The target is a GNAT family acetyltransferase from Bacillota.

Target sequence: MEVCVKLSAENIFTTHKLKDQEIYLCLIQTTEEQPEKEWLPAYHFHICLLDGRKIGECNLRVGHNDKTYLGGNIGYQIDENFRGHHYAAKACKLLFVLAREHELGYLIITCEPNNIASLRTCERLGGTLLEIADIPEISDMYQVGKRKVNIYRFVL

Starting minibinder: GEEDLAGRSFEEIVALLTEAIRRRDAERFVRLLPGLRSLSVERVRAILAEAFDRPQRDENVVDRRIQKAAFDFLVSVLGRDGNLPLDFNFNVDD

The predicted pose of the binder on its target:
């Protein structure tokens, strides 16, 4: 039996303090689990500079299953004009705080072997490379041309 | 969209997308995507999977800009039916 954390009014942790000296995470939406689809509950954020400008997006899927093993617990995108400042790593560190509050124990982040920027982000965050896995044809990842992923684990 | 793909066969659509992928022509790929909006989600998924698979069978490296465009498009198609994001994350932080 897989343990899933529901994101309801009763168990949503405050996200007001997800901030460092350069950025903060602005909660846009939470999504509920859908066990029949193996979708875990998730937080979705904008990444913002302290002056309020949006510079990207990130998310945290709360739980562990085969989908988060291949696709990761954390996703991020940094808008093109704001790249090169390690903002993805900074956002991930803030998401680690939230993940610890949920007592997740560990997180997965994945990236294709040719995504050098994300590989550097995972290394900067101190991830352990577990394997390079083939993506099965039934995965949505396959449908956008992904064929292999590095699977990084982060012990919280 | 700039091109009407709704009346074309699976093979014709795949061939157009495959050619853009092989040439690493992200602008052409992006211009083709709106023509897929009239198709079912299942058909869009099948078309994209095959279009990406053919260049990679020839060992072509797929341009990350093209993968991102496909990802963004699938998210938009899934959202129109009340569906939520894809079952994976697409990480971009150059």
């Amino acid at each position: 039996m897989e343990v899933c954390v529901k994101l309801s009014a009763e168990n949503i942790f405050t996200t007001h303090k997800l901030k460092d000296q350069e950025i903060y995470l602005c909660l846009i939406q939470t999504t509920e689990e859908q066990p029949e689809k193996e979708w875990l509950p998730a937080y979705h954020f904008h990444i913002c500079l302290l002056d309020g400008r949006k510079i990207g997006e990130c998310n945290l899927r709360v739980g562990h299953n085969d989908k988060t093993y291949l696709g990761g617990n954390i996703g991020y995108q940094i808008d093109e004009n704001f790249r090169g400042h390690h903002y993805a790593a900074k956002a991930c560190k803030l998401l680690f705080v939230l993940a610890r509050e949920h007592e997740l124990g560990y997180l997965i982040i994945t990236c294709e072997p040719n995504n050098i920027a994300s590989l550097r982000t995972c290394e900067r965050l101190g991830g352990t490379l577990l394997e390079i896995a083939d993506i099965p044809e039934i995965s949505d990842m396959y449908q956008v041309g992904k064929r292999k992923v590095n699977i990084y684990r982060f012990v919280l | 969209g700039e091109e009407d793909l709704a009346g074309r066969s699976f093979e014709e659509i795949v061939a157009l997308l495959t050619e853009a992928i092989r040439r690493r022509d992200a602008e052409r790929f992006v211009r083709l995507l709106p023509g897929l909006r009239s198709l079912s989600v299942e058909r869009v998924r099948a078309i994209l999977a095959e279009a990406f698979d053919r260049p990679q069978r020839d060992e072509n490296v797929v341009d990350r800009r093209i993968q991102k465009a496909a990802f963004d498009f699938l998210v938009s198609v899934l959202g129109r039916d009340g569906n939520l994001p894809l079952d994976f994350n697409f990480n971009v932080d150059d």

The structures were computed, not measured, so every effect on binding is a prediction.

## Position 93

We began with Asp93Gly in the binder's C-terminal loop, where the aspartate touched target Ala117 and hydrogen-bonded to Ser118. The edit was predicted to be helpful, and this variant became the current lead. Glycine made little contact, but binder Asp94 gained hydrogen bonds to the backbone of target Gly84, His86 and Tyr87. Added flexibility probably let the tail settle.

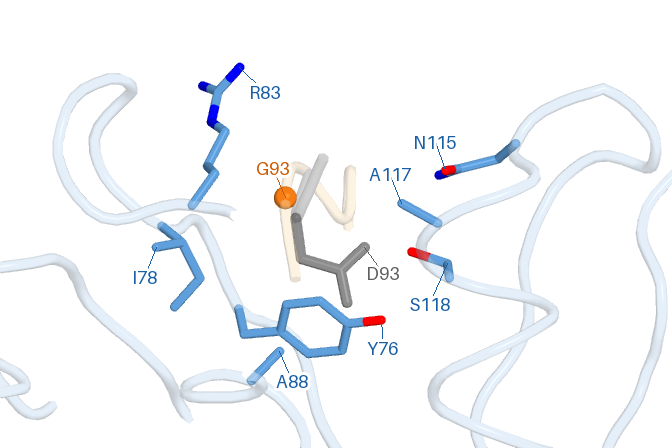
Asp93Gly near target Arg83, Ala117 and Ser118, with the old side chain gray, the new one orange and target residues blue. Here and below, any dashes link polar atoms that lie close in one sampled model; some don't hold up in repeat predictions, and the text doesn't count them.

## Position 53

Asp53Ser, in the binder's third helix, replaced a residue that hydrogen-bonded to target Tyr142 and formed a salt bridge with Arg147. It scored far below the current lead. Serine only grazed those partners, apparently lacking the necessary charge and reach.

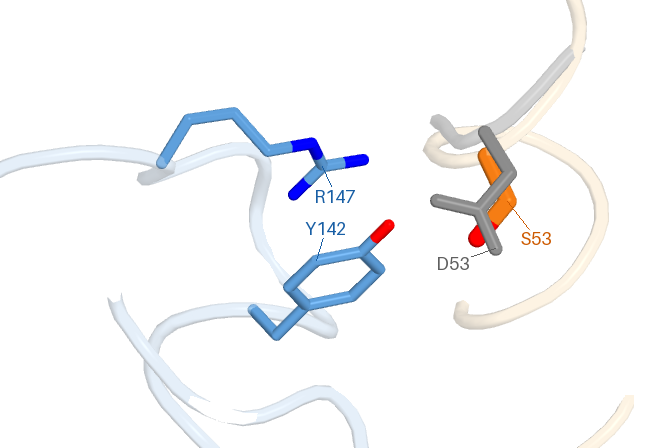
Asp53Ser beside target Tyr142 and Arg147.

## Positions 84, 91 and 92

Next came Leu84Pro/Asn91Val/Val92Met, all in the loop. Leu84 had no lasting contact, Asn91 hydrogen-bonded to the backbone of target Tyr76 and Thr110, and Val92 paired its backbone with target Tyr76 and Ile78.

The combination was predicted to be advantageous and became the current lead. Pro84 met target Lys37 and Trp39, Val91 nestled against Gly75, Tyr76, Cys111 and Ser118, and Met92 kept the backbone pairing while reaching Arg83. Improved nonpolar packing may explain the gain, though no edit could be credited alone.

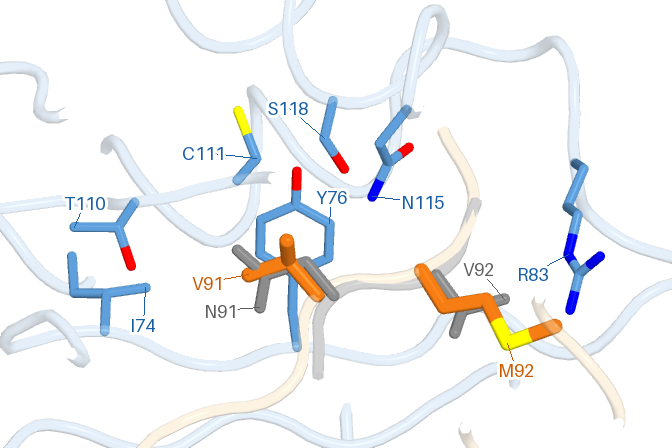
Asn91Val/Val92Met among target Tyr76, Arg83, Cys111 and Ser118.

## Position 86

Leu86Asp changed a loop residue that rested on target Asp140 and bonded through its backbone to Arg61. By the model, this variant was less likely to bind. The aspartate formed a salt bridge with target Arg61 and met Trp39, but binder Ser89's eventual position, then Asn89, lost its backbone pairing with target Gly71. The new attraction may have pulled the loop out of place.

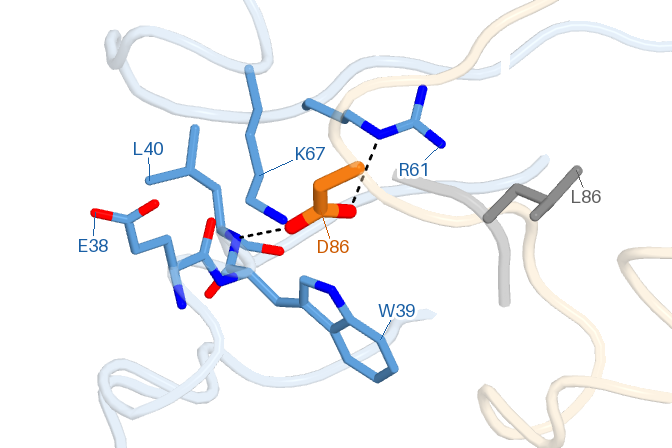
Leu86Asp near target Trp39, Arg61 and Lys67, with the old binder superimposed on the new pose.

## Position 70

In the binder's fourth helix, Ala70Phe enlarged a side chain lying against target Val144. The prediction was that this would be severely harmful. No reliable bound arrangement emerged, perhaps because the ring crowded a close fit.

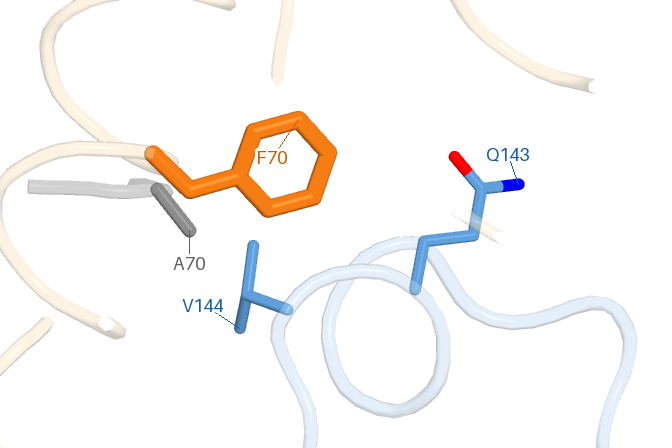
Ala70Phe beside target Gln143 and Val144.

## Position 45

Arg45Glu reversed a charge in the third helix, where arginine formed a salt bridge with target Asp140 and a hydrogen bond with Gln143. The variant scored well below the current lead. Glutamate still touched Gln143 but made neither bond, as one would expect of a shorter, acidic replacement.

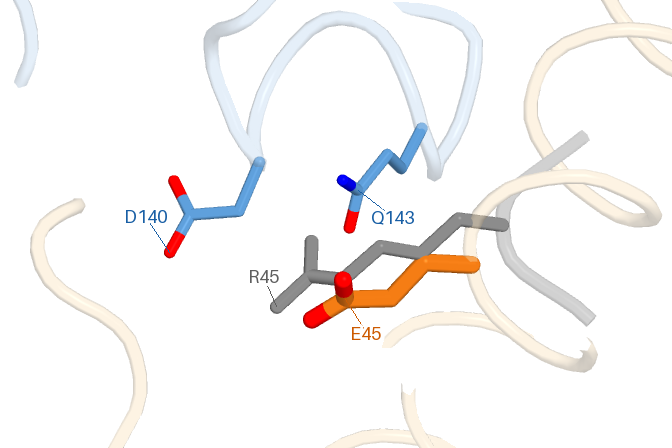
Arg45Glu with target Asp140 and Gln143.

## Position 67

Gln67Glu altered a fourth-helix residue that hydrogen-bonded to target Glu112 and the backbone of Val144. This was predicted to be highly damaging. Both bonds disappeared, and the new negative charge sat near Glu112. Though similar in shape, glutamate cannot donate hydrogen bonds as glutamine does, which probably mattered.

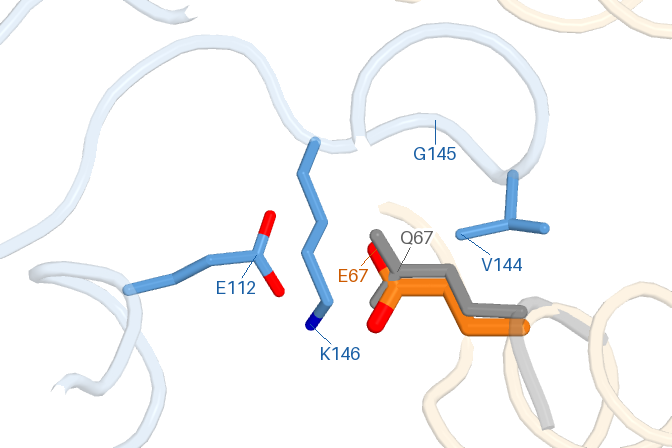
Gln67Glu near target Glu112 and Val144.

## Position 87

With Asp87Tyr, we turned to a loop residue that formed a salt bridge with target Lys67, while lying near the like-charged Asp140. It scored below the current lead. Tyrosine lay against target Trp39, Arg61 and Lys67 and bonded to the Leu40 backbone, but this apparently did not repay the lost charge pair.

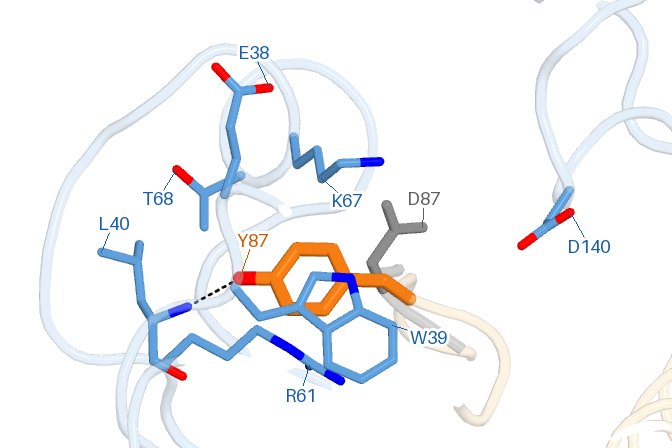
Asp87Tyr among target Trp39, Leu40, Arg61 and Lys67.

## Position 91

Val91Tyr replaced the loop valine that sat against target Gly75, Tyr76, Cys111 and Ser118. The model made binding less likely. Tyrosine hydrogen-bonded to the backbone of target Gly71, Ile74 and Thr110, yet gave up Cys111 and Ser118. Compact packing may count for more here than added hydrogen bonds.

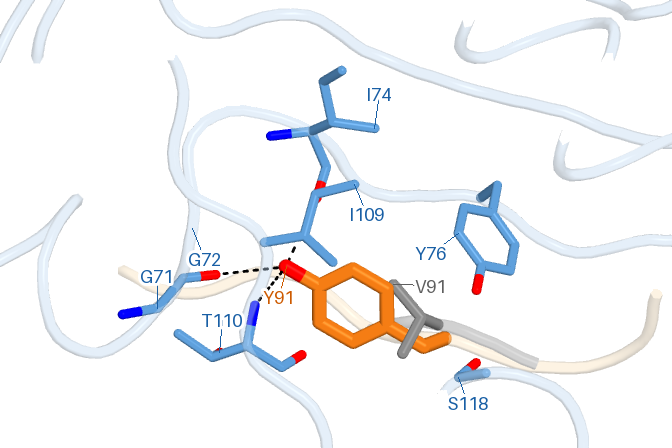
Val91Tyr near target Gly71, Ile74, Tyr76 and Thr110.

## Positions 52, 71 and 74

Phe52Tyr/Phe71Ser/Leu74Gln spanned the third and fourth helices. Phe52 covered target Gln143, Val144 and Gly145, while Phe71 and Leu74 only brushed that patch. Together, the edits were predicted to be very harmful, and the model could not place the binder with confidence. Added polarity might have disturbed the interface or the binder's own packing, but the edits could not be separated.

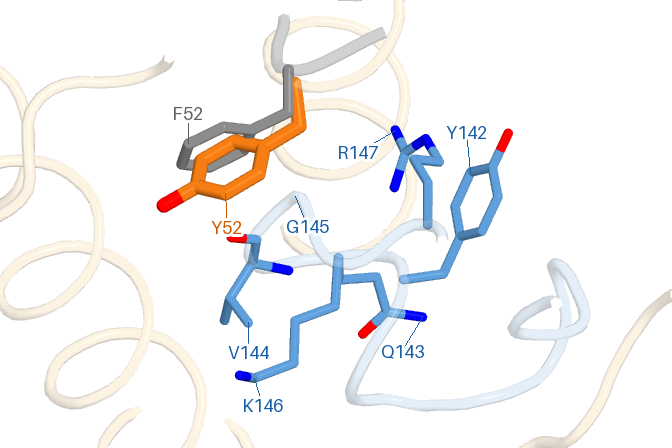
Phe52Tyr near target Gln143, Val144 and Gly145, with the variant overlaid on the earlier design's pose.

## Position 48

Leu48Met edited a third-helix residue in glancing contact with target Gln143. It was predicted to be tolerated, scoring about level with the current lead, and was not kept. Methionine was equally peripheral, so this similarly sized, nonpolar replacement probably had little to change.

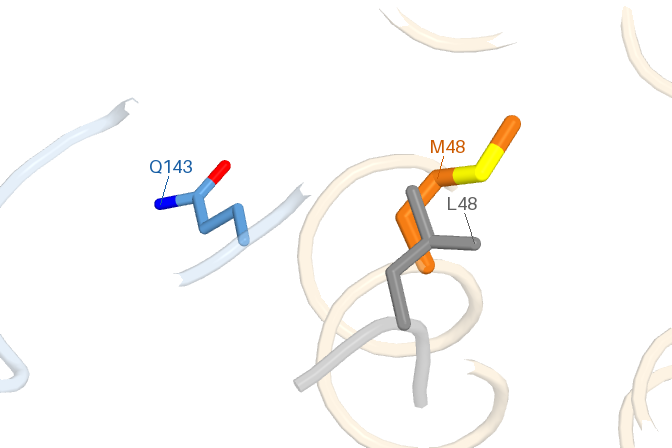
Leu48Met beside target Gln143.

## Position 70 again

Ala70Trp returned to the helical alanine facing target Val144. The variant scored far below the current lead. Tryptophan touched target Gln143 and Val144, but binder Arg45 and Phe52 lost their packing against Gln143. As with phenylalanine, bulk seemed to interfere with the close fit.

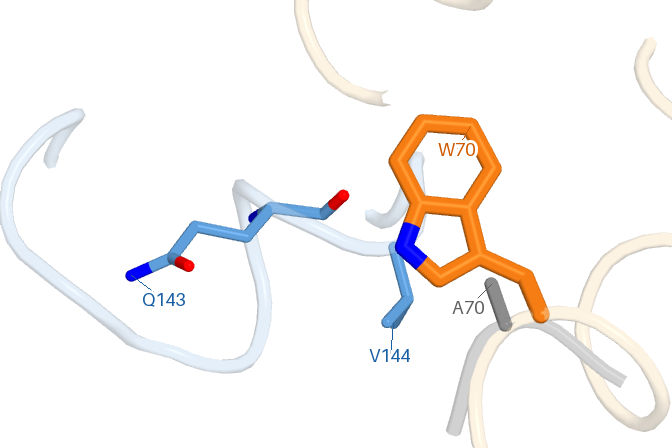
Ala70Trp with target Gln143 and Val144.

## Position 94

Asp94Ile changed the binder's terminal residue, which touched target Ala117 and hydrogen-bonded to the backbone of Gly84, His86 and Tyr87. By the model, binding became much less likely. Isoleucine found no stable partner, and even the backbone-to-backbone bonds vanished. A small acidic residue may be what seated the chain's end in this polar site.

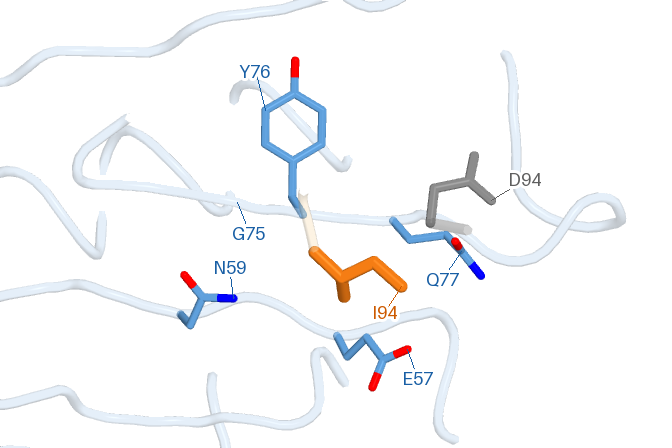
Asp94Ile near target Glu57, Asn59 and Gln77, with the old binder superimposed on the new pose.

## Position 89

Asn89Ser shortened a loop residue that hydrogen-bonded to target Asn59 and the Gly72 backbone and touched Arg61, Ile74 and Gly75. This was predicted to be helpful, and the variant became the current lead. Serine retained the backbone pairing with target Gly71 and hydrogen-bonded to Arg61. It touched less of the target, so the contacts did not fully explain the gain, though a smaller side chain may have fitted more easily.

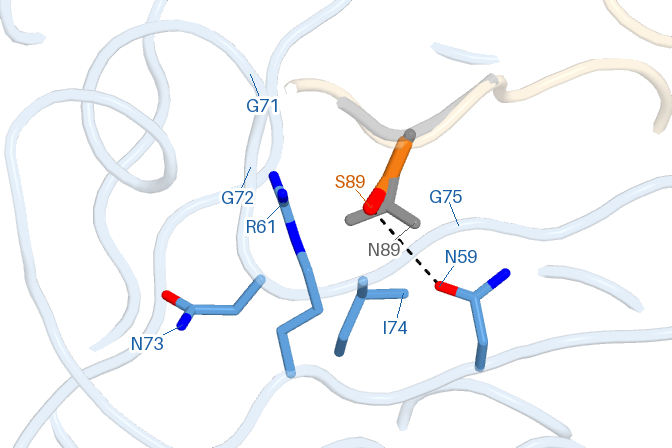
Asn89Ser among target Asn59, Arg61 and Gly71.

## Position 49

Ala49Val added branching in the third helix, where alanine lay against target Gln143. The edit was predicted to be strongly damaging. Valine also reached target Tyr142, while binder Asp87 lost a hydrogen bond to the Asp140 backbone. Crowding, or valine's weaker preference for helices, could have been responsible.

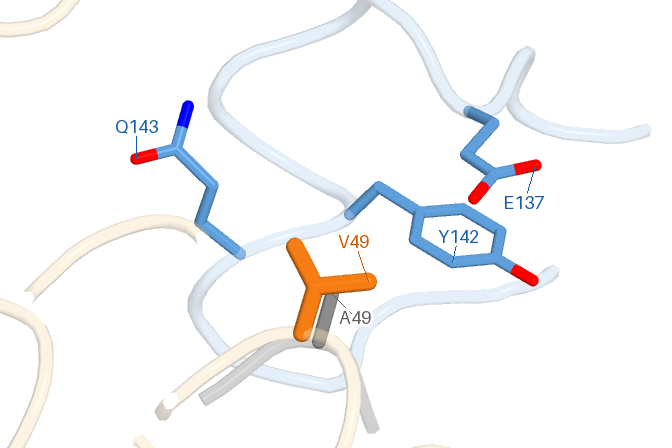
Ala49Val beside target Tyr142 and Gln143.

## Positions 64, 67 and 93

Arg64Gln/Gln67Lys/Gly93Ala combined fourth-helix and loop edits. Arg64 formed a salt bridge with target Glu112 and a hydrogen bond with Asn114, Gln67 also bonded to Glu112, and Gly93 made only light contacts. The variant scored far below the current lead and yielded no dependable complex. Disrupted bonding around Glu112 or a stiffer tail might explain this, but neither was isolated.

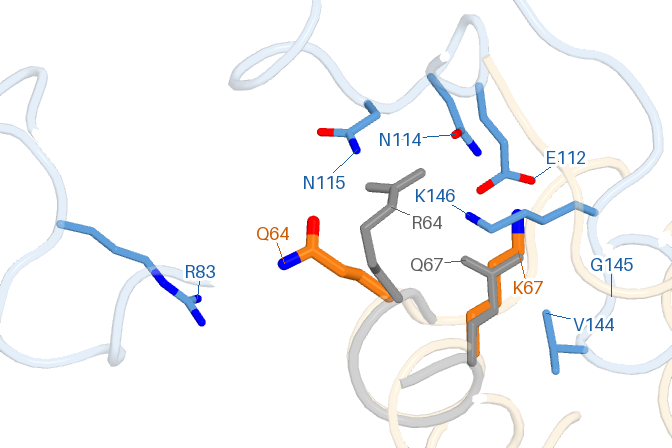
Arg64Gln/Gln67Lys near target Glu112, Asn114 and Asn115, with the variant overlaid on the earlier design's pose.

## Position 67 again

Gln67Leu replaced the helical glutamine that hydrogen-bonded to target Glu112. The model rated this variant much less likely to bind. Leucine touched target Gly145 but could not bond to Glu112. Together with the glutamate result, this suggested that the site favored a neutral hydrogen-bond donor.

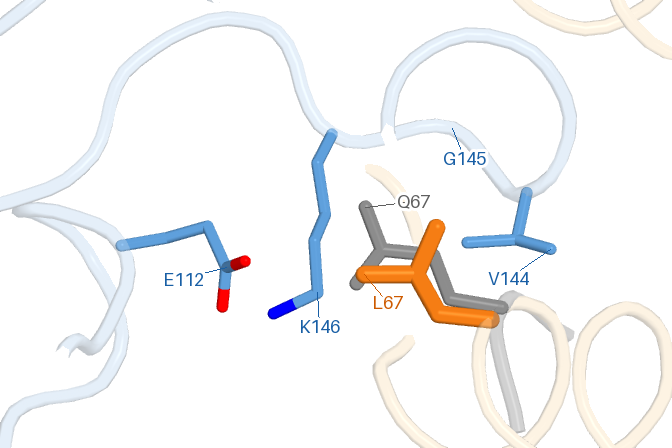
Gln67Leu near target Glu112 and Gly145.

## What the predictions favored

The best design carried Leu84Pro/Asn89Ser/Asn91Val/Val92Met/Asp93Gly. It scored far above the start, with a confidently predicted interface.

Final minibinder: GEEDLAGRSFEEIVALLTEAIRRRDAERFVRLLPGLRSLSVERVRAILAEAFDRPQRDENVVDRRIQKAAFDFLVSVLGRDGNPPLDFSFVMGD

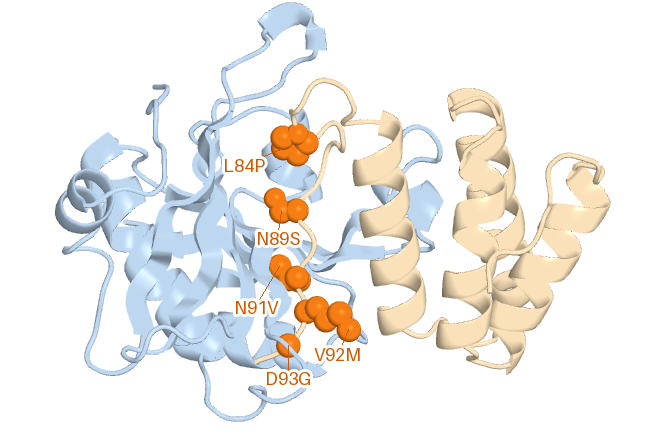
The final complex, with the target pale blue, the binder pale orange and side chains that differ from the start shown as orange spheres.

In the binder's helices, the predictions favored complementary polar groups: Arg45 for target Asp140, Asp53 for target Tyr142 and Arg147, and neutral Gln67 for target Glu112. They also favored small alanines at 49 and 70, facing target Gln143 and Val144. Binder Phe52 and Arg64 contributed contacts but were never edited alone.

In the binder's loop, they favored nonpolar Leu86, acidic Asp87, small polar Ser89, compact Val91, flexible Gly93 and a terminal Asp94. Binder Phe88, never edited, lay against target Met141 and Val144, while the backbones of Phe90 and Met92 paired with the target strand carrying Tyr76.

The changes to avoid, by the model, were bulk at close-fitting positions, removal of charge pairs or hydrogen-bond donors from the helices, and a hydrophobic terminal residue. Extra contacts alone were a poor guide to predicted binding.